# Tuning a minibinder against a hemerythrin-like protein

The target is a hemerythrin-like domain-containing protein from Campylobacterota, and the sequence used here may cover just one domain. Its binding site combines nonpolar and polar side chains from several helices with a glycine-rich loop.

Target sequence: MIKEFMTEDHRACDNLYAPVEEAIGQGDFEKALELFTPFKEAMLKHFAMEEEVLFPKMEEFIGGGEGPTYVMRMEHAQIRSILDQMGEAITAKDKQKALGFGETFMIMTQQHNMKEEQILYTMAENLPLDKEKILHNMQEVKI

The starting design is a 63-residue minibinder that meets this site mainly through its first and third helices.

Starting sequence: NELSIRVLREFRRVIQRLFPSSDEEAEAIIRAVARLNGVDLNSQRFRDLHEIMMDMYLIMYGN

Co-folded model of the target and the binder:
């Protein structure tokens, strides 16, 4: 099921973020950067699975204009920008900025993930998609 | 599924132009688009399409 797989991936990303935030709070920026790198990669892979595989397949039915998948793509761009700024703050050893971008990230991602988990993934399950092929192709995505 | 694709794409285009501000306005547009494309509003096809169209509206304009 697309919904279960993608929801579990949201939780996996959340679990990767928690120790990054802890390391920043402790002022351990070497550890924070070490943990941030795989966390950001997981986030970018999650977005790529959606943007390269899931969303194009949904768009075959609902269109590629400024619809629900476009809204999700725009939110991905906002989250990427926050991730970039968080990484810059960690590299600069700026605790206050890193925690601030972290807070913004958590708020934006929680709202974004809730819309996907409650509405968008349910929409994907209700469309006549080849769900097994989509799941396979998403797992093959490389960033 | 060509009819379903046409209905879903037409609905998306219509709500982008009209900017429905309530669930009631979205519901009226859903029924109008389905009728204009010959979908029987008492059919299972309409019930399935209605769910997708309402979800589309909620992502685009709901909170």
């Amino acid at each position: 099921m697309i919904k279960e797989f993608m929801t579990e991936d949201h939780r996996a990303c959340d679990n990767l973020y928690a120790p990054v935030e802890e390391a920043i709070g402790q002022g351990d920026f070497e550890k924070a950067l070490e943990l941030f790198t795989p966390f950001k990669e997981a986030m970018l892979k999650h977005f790529a699975m959606e943007e390269e595989v899931l969303f194009p397949k949904m768009e075959e039915f609902i269109g590629g204009g400024e619809g629900p998948t476009y809204v999700m793509r725009m939110e991905h761009a906002q989250i990427r920008s926050i991730l970039d700024q968080m990484g810059e703050a960690i590299t600069a050893k700026d605790k206050q900025k890193a925690l601030g971008f972290g807070e913004t990230f958590m708020i934006m991602t929680q709202q974004h993930n809730m819309k996907e988990e409650q509405i968008l993934y349910t929409m994907a399950e209700n469309l006549p998609l080849d769900k097994e092929k989509i799941l396979h192709n998403m797992q093959e995505v490389k960033i | 599924n060509e009819l379903s694709i046409r209905v879903l794409r037409e609905f998306r285009r219509v709500i982008q132009r009209l900017f429905p501000s309530s669930d009631e306005e979205a519901e009226a547009i859903i029924r109008a688009v389905a009728r204009l494309n010959g979908v029987d509003l008492n059919s299972q096809r309409f019930r399935d399409l209605h769910e997708i169209m309402m979800d589309m509206y909620l992502i685009m304009y709901g909170n």

All structures and binding effects described here are computed, not measured. Each variant makes one substitution in the best binder so far, called the current lead, and is compared with it.

## 1. Arg9Gln

On the binder's first helix, Arg9 hydrogen-bonds to the backbone of target Glu60 and rests against target Ile62 and Gly63. With Arg9Gln introduced, predicted affinity rises, and the variant becomes the current lead.

Glutamine keeps the packing without the hydrogen bond, while binder Met56 gains contact with target Met123. A shorter, neutral side chain may fit more easily here.

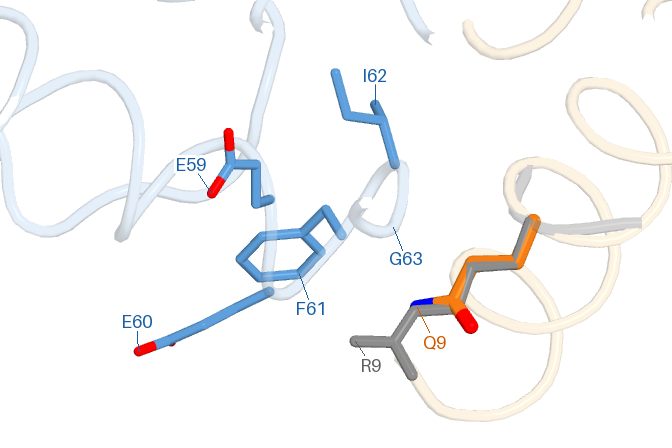
Arg9Gln beside target residues Glu59 to Gly63, with the old side chain gray, the new one orange and the target blue. These views use one predicted model apiece and draw its polar contacts as dashes; a bond that most other predictions lack is treated as absent in the text.

## 2. Met60His

Binder Met60, on the third helix, lies against target Gly67 and Pro68. After Met60His, the binder shows a large predicted loss in affinity, so methionine stays.

The variant cannot be placed reliably on the target. A rigid, polar ring may be a poor replacement for a flexible, nonpolar chain.

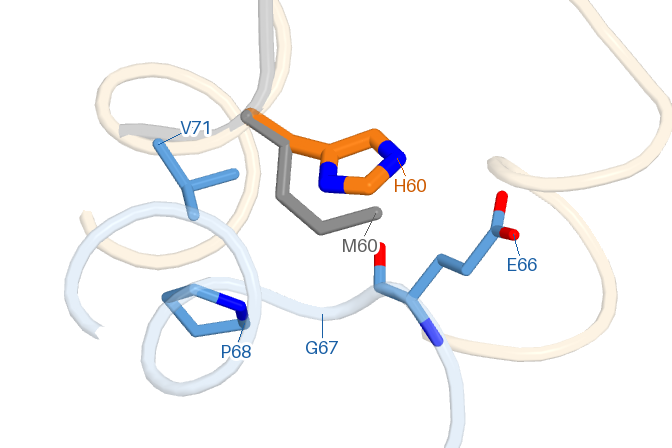
Met60His overlaid on the earlier design's pose, near target Glu66, Gly67, Pro68 and Val71.

## 3. Leu8Tyr

Leu8, on the binder's first helix, nestles against target Phe61 and Ile62. The predicted outcome of Leu8Tyr is a large loss of binding, and leucine is retained.

No dependable bound structure emerges. Tyrosine's ring and hydroxyl may be hard to accommodate on this hydrophobic patch.

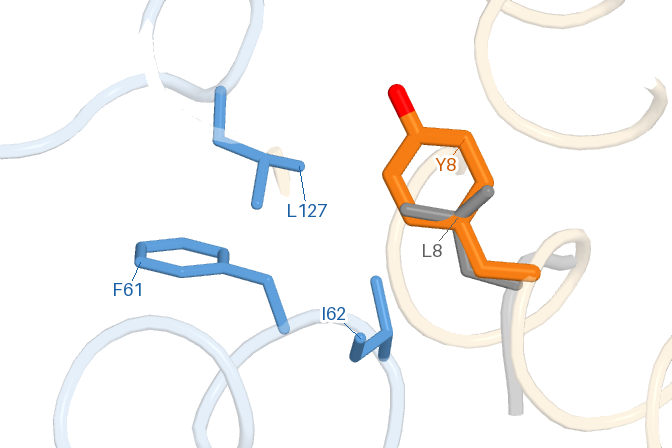
Leu8Tyr with target Phe61, Ile62 and Leu127.

## 4. Leu58Gln

Binder Leu58, on the third helix, only grazes target Ile119. Following Leu58Gln, the binder is expected to bind far less tightly, and the current lead stands.

The variant's placement is uncertain, and so faint a contact hardly explains the loss. Leucine may instead support the binder's own fold.

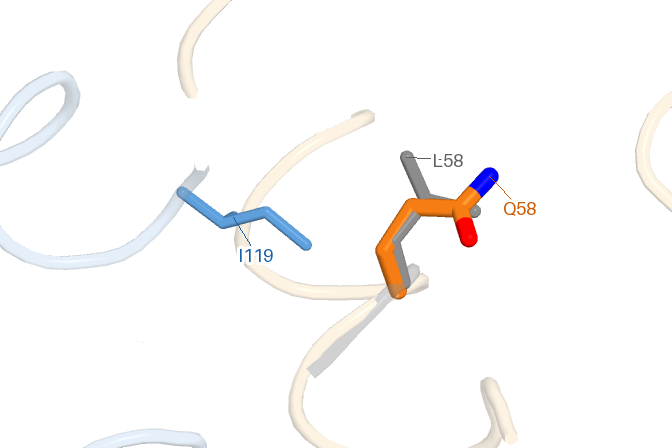
Leu58Gln overlaid on the earlier design's pose, beside target Ile119.

## 5. Phe19Arg

Phe19 sits in a binder loop and makes no consistent contact with the target. Phe19Arg leaves the design a much stronger predicted binder and is carried forward.

Arginine has no lasting contact either, so the interface does not explain the gain. One possibility is longer-range attraction to the target's acidic residues.

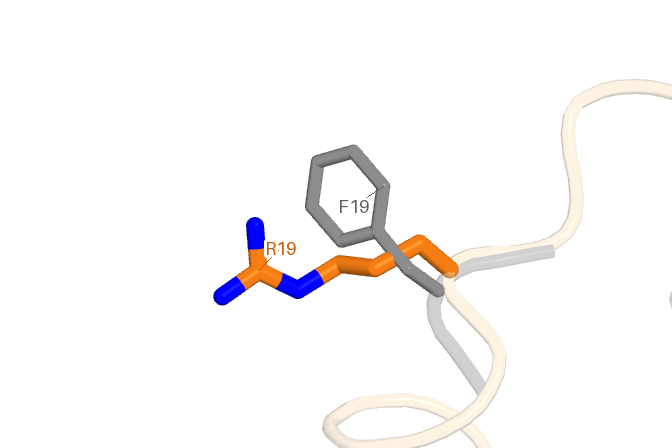
Phe19Arg, with no target residue near enough to show.

## 6. Asp55Gln

On the binder's third helix, Asp55 leans on target Ile119 and Met123. With Asp55Gln introduced, modelled affinity rises, and the substitution joins the current lead.

Glutamine keeps both contacts and adds a hydrogen bond to target Asn126, while binder Arg12 picks up target Gly64. A neutral amide probably suits these nonpolar neighbours better than a negative charge does.

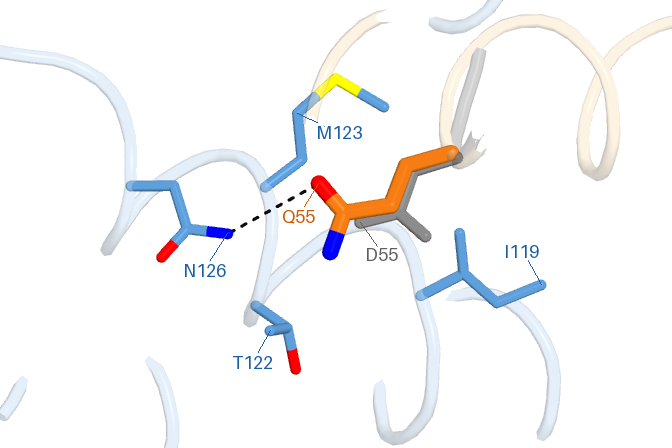
Asp55Gln among target Ile119, Thr122, Met123 and Asn126.

## 7. Met56Leu

Binder Met56, also on the third helix, touches target Ile62, Pro68 and Met123. After Met56Leu, computed affinity falls far below that of the current lead, which keeps methionine.

Leucine reaches the same residues, but binder Leu8 loses target Phe61 and Ile62, and binder Arg12 loses its hydrogen bond to the Ile62 backbone. The branched side chain may shift how the first helix sits.

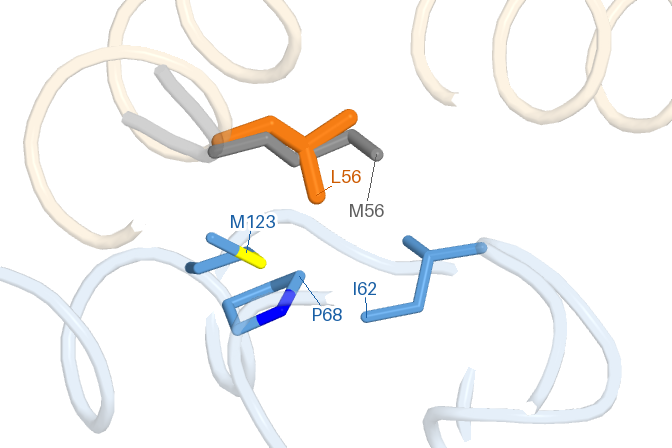
Met56Leu with target Ile62, Pro68 and Met123.

## 8. Met60Lys

This substitution replaces binder Met60, which covers target Gly67 and Pro68. The expected outcome of Met60Lys is a large loss of binding, so it is set aside.

As with histidine, the bound arrangement is unresolved. Lysine is long and flexible but charged, which suggests that methionine's nonpolar character matters.

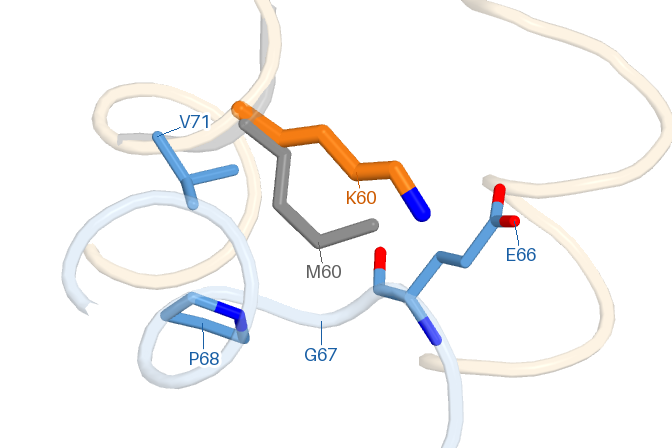
Met60Lys overlaid on the earlier design's pose, near target Glu66, Gly67, Pro68 and Val71.

## 9. Ile5His

Early in the binder's first helix, Ile5 rests on target Phe61. Following Ile5His, the binder is predicted to bind less tightly, and isoleucine stays.

Histidine still meets target Phe61, but binder Asn1 no longer does. The more polar side chain probably makes a poorer partner for the phenyl ring.

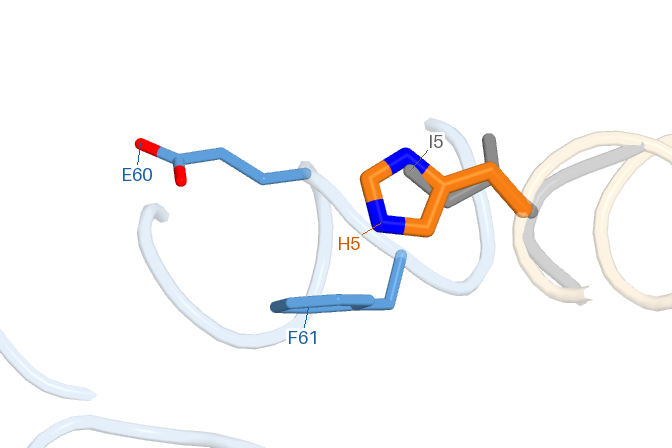
Ile5His beside target Glu60 and Phe61.

## 10. Gln16Val

Farther along that helix, binder Gln16 just brushes target Glu66. Gln16Val makes the design a stronger binder in the prediction, and it becomes the current lead.

Valine settles against Glu66. Binder Gln9 gains a hydrogen bond to the target's Glu60 backbone, and binder Arg12 trades its backbone bond at target Ile62 for one at Glu66 while adding contact with Gly63. Binder Asn1 and Ile59 lose target Phe61 and Val71, respectively. On balance, compact valine may seat the helix better along the loop.

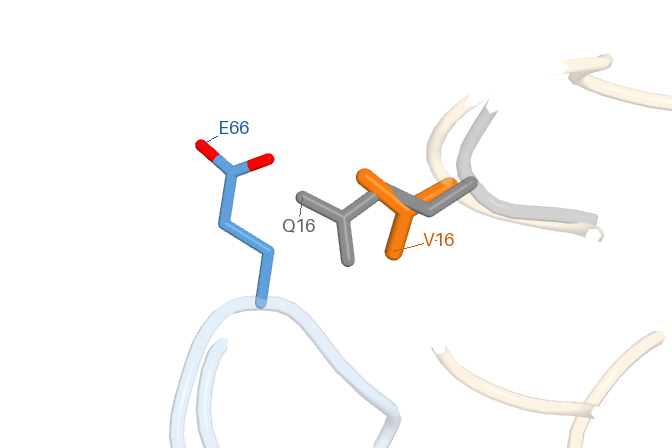
Gln16Val next to target Glu66.

## 11. Ile52Lys

Ile52, on the binder's third helix, fits against target Met123, Asn126 and Leu127. With Ile52Lys introduced, predicted affinity drops sharply, and the current lead is unchanged.

There is no trustworthy complex to inspect. Burying a charge among largely nonpolar side chains is the likely cost.

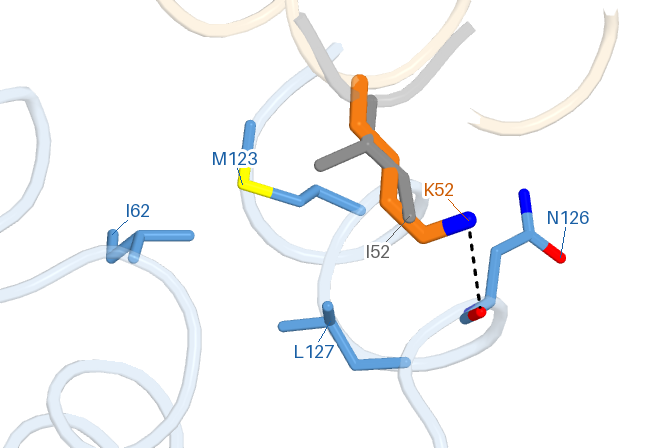
Ile52Lys with target Ile62, Met123, Asn126 and Leu127.

## 12. Met56Ile

Binder Met56 still spans target Ile62, Pro68 and Met123. After Met56Ile, the binder shows a loss in modelled affinity, so the substitution is dropped.

Isoleucine keeps those partners, and binder Arg12 regains its bond to the target's Ile62 backbone, so contacts alone do not explain the loss. Like leucine, isoleucine may fit less well than an unbranched chain.

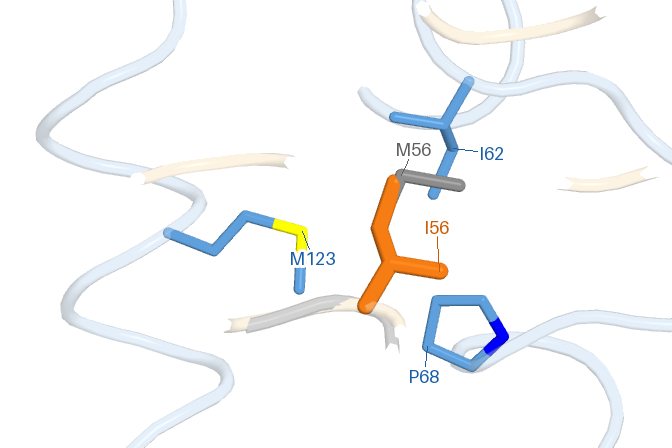
Met56Ile among target Ile62, Pro68 and Met123.

## 13. Arg12Ile

From the first helix, binder Arg12 lies along target Gly63, Glu66 and Gly67, hydrogen-bonding to the backbone of Gly64 and Glu66. The computed outcome of Arg12Ile is a large loss of binding, and arginine remains.

Isoleucine touches only target Ile62 and Gly67 and cannot form those bonds. Binder Leu8 also loses target Phe61 and Ile62, and binder Gln9 its bond to target Glu60. Arginine appears to anchor the helix to the loop's exposed backbone.

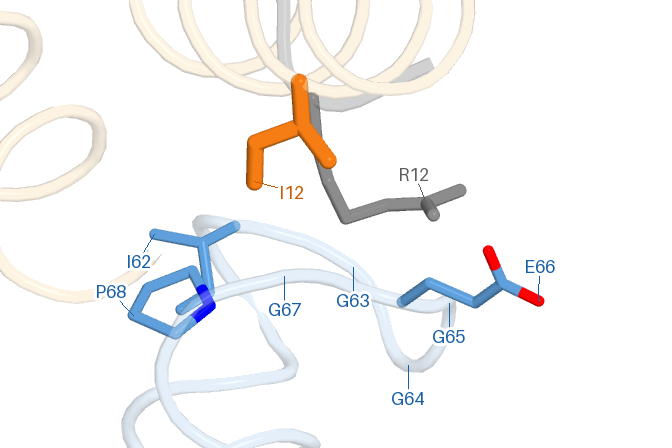
Arg12Ile alongside target residues Ile62 to Pro68.

## 14. Leu8Trp

In the current lead, binder Leu8 contacts target Phe61 and Ile62. Following Leu8Trp, the binder is expected to hold the target less tightly, so leucine stays.

Tryptophan keeps both contacts and extends to target Leu127 and Pro128. Binder Arg12 gains a backbone bond to target Ile62, while binder Gln9 loses its bond to target Glu60. Despite touching more of the target, the bulky ring may displace its neighbours.

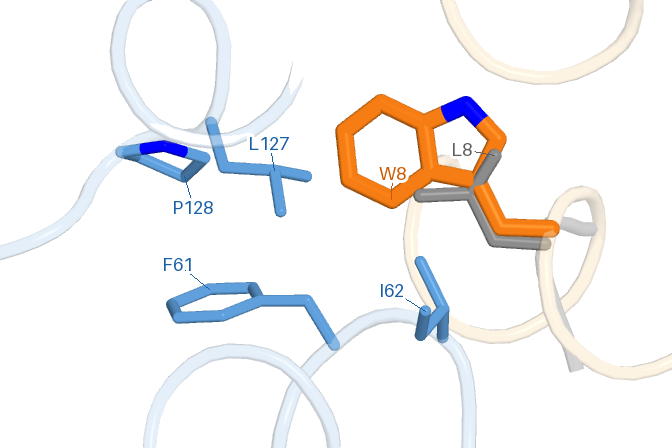
Leu8Trp with target Phe61, Ile62, Leu127 and Pro128.

## 15. Leu8Ile

Here binder Leu8, against target Phe61 and Ile62, is exchanged for its isomer. Leu8Ile leaves a weaker predicted binder and is not kept.

Isoleucine retains only Ile62. Binder Gln9 moves its backbone bond from target Glu60 to Phe61, and binder Arg12 shifts from target Gly63 and Gly64 to Ile62 and Gly65. Since size is unchanged, leucine's shape seems to matter.

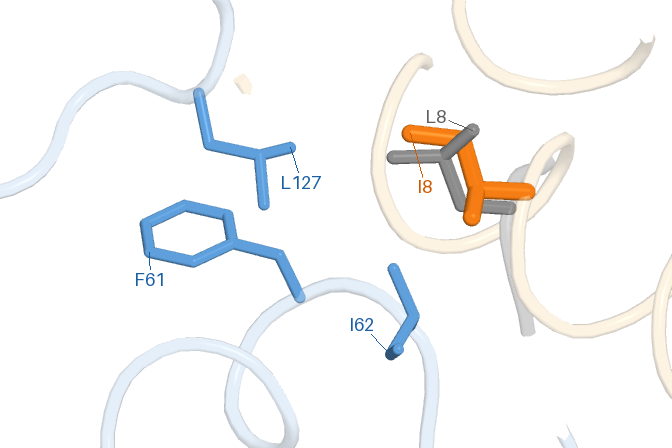
Leu8Ile beside target Phe61, Ile62 and Leu127.

## 16. Asn37His

Asn37, on the binder's second helix, has no persistent contact with the target. With Asn37His introduced, predicted affinity holds about steady, and the current lead stays.

Histidine also remains clear of the target, which probably accounts for the lack of effect.

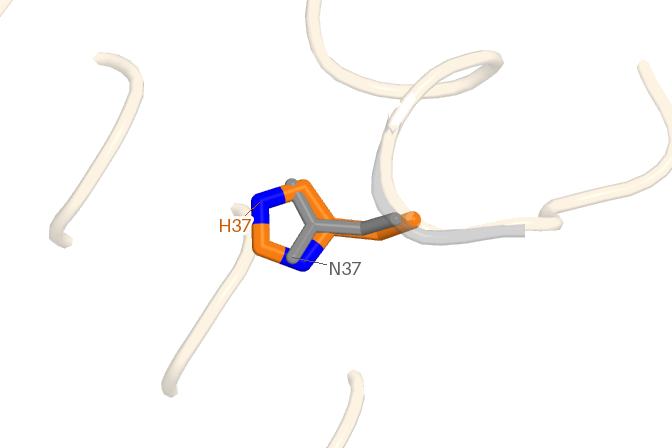
Asn37His, with no target residue close enough to draw.

## 17. Glu51Lys

Binder Glu51, on the third helix, hydrogen-bonds to target Asn126. After Glu51Lys, computed affinity is roughly level with that of the current lead, which keeps glutamate.

Lysine only skims Asn126, and binder Met56 loses contact with target Met123. The original hydrogen bond seems to contribute little, perhaps because water competes for it.

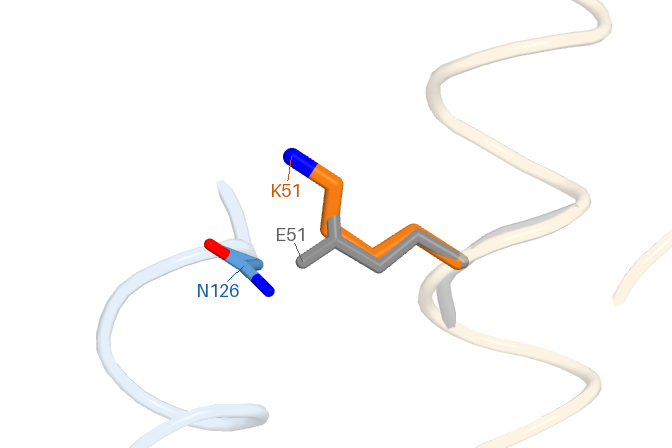
Glu51Lys near target Asn126.

## 18. Met56Phe

This variant puts an aromatic ring where binder Met56 meets target Ile62, Pro68 and Met123. The predicted outcome of Met56Phe is a loss of binding, and methionine is retained.

Phenylalanine touches target Ile62, Gly67 and Pro68 but misses Met123. Binder Met60 gains target Glu66, while binder Gln9, Arg12 and Ile52 lose target Ile62, Gly67 and Met123, respectively. The rigid ring probably cannot adapt as methionine does.

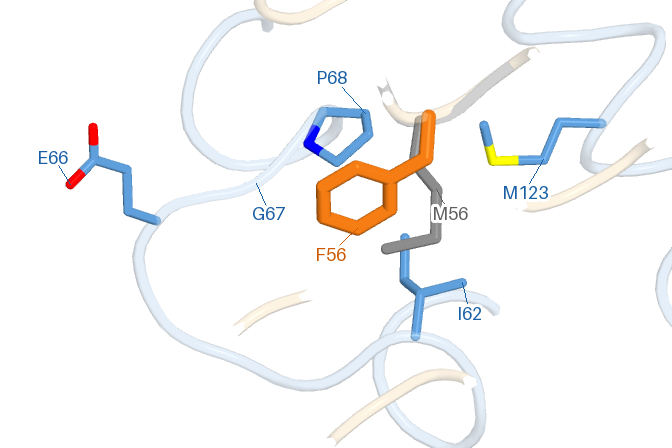
Met56Phe with target Ile62, Glu66, Gly67, Pro68 and Met123.

## 19. Ser4Met

Ser4, near the start of the binder's first helix, makes no regular contact with the target. Following Ser4Met, the binder is predicted to bind more tightly, and the substitution is kept.

Methionine reaches target Phe61 and Pro128. Binder Asn1 returns to target Phe61, and binder Arg12 regains its backbone bond to target Ile62 while leaving Gly63. The longer side chain likely extends the hydrophobic interface.

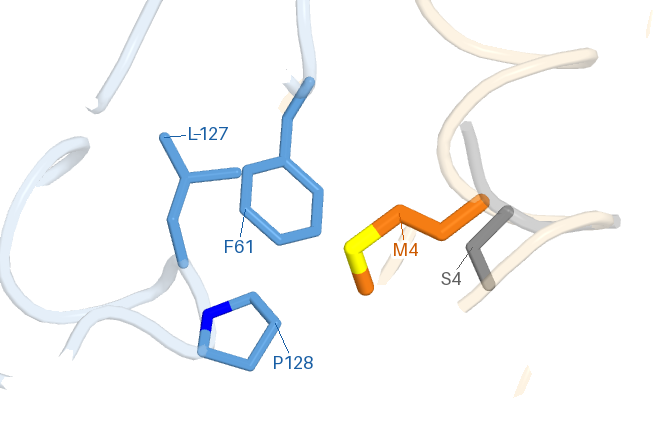
Ser4Met beside target Phe61, Leu127 and Pro128.

## What this target wants from a binder

The best design overall is Ser4Met/Arg9Gln/Gln16Val/Phe19Arg/Asp55Gln. It is predicted to bind far better than the start, with a confidently modelled interface.

Final sequence: NELMIRVLQEFRRVIVRLRPSSDEEAEAIIRAVARLNGVDLNSQRFRDLHEIMMQMYLIMYGN

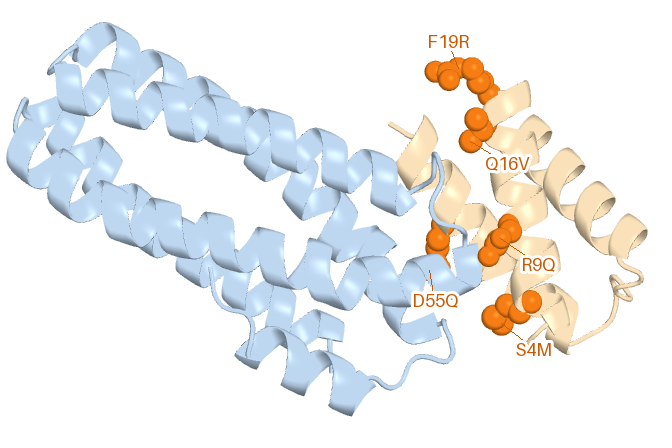
The final complex, with the target pale blue, the binder pale orange and side chains that differ from the start as orange spheres.

On the binder's first helix, the predictions favor nonpolar Met4, Ile5 and Leu8 around target Phe61. Along the target's glycine-rich loop, they favor binder Arg12 as a hydrogen-bond donor to the backbone, flanked by neutral Gln9 and compact Val16. Binder Arg19 is also strongly preferred to phenylalanine, though no direct contact explains why.

On the third helix, they favor hydrophobic binder residues Ile52, Met56 and Met60 over the surface formed by target Ile62, Pro68, Met123 and Leu127, with binder Gln55 bonding to target Asn126. Binder Ile59 also sits in this interface but is untested. At binder position 56, flexible methionine outperforms every branched or aromatic replacement tried.

The predictions argue against polar or charged replacements at binder positions 5, 52, 58 and 60, large rings or altered branching at position 8, and giving up the hydrogen bonds of position 12. Across this site, a side chain's shape and polarity appear to matter more than how much of the target it touches.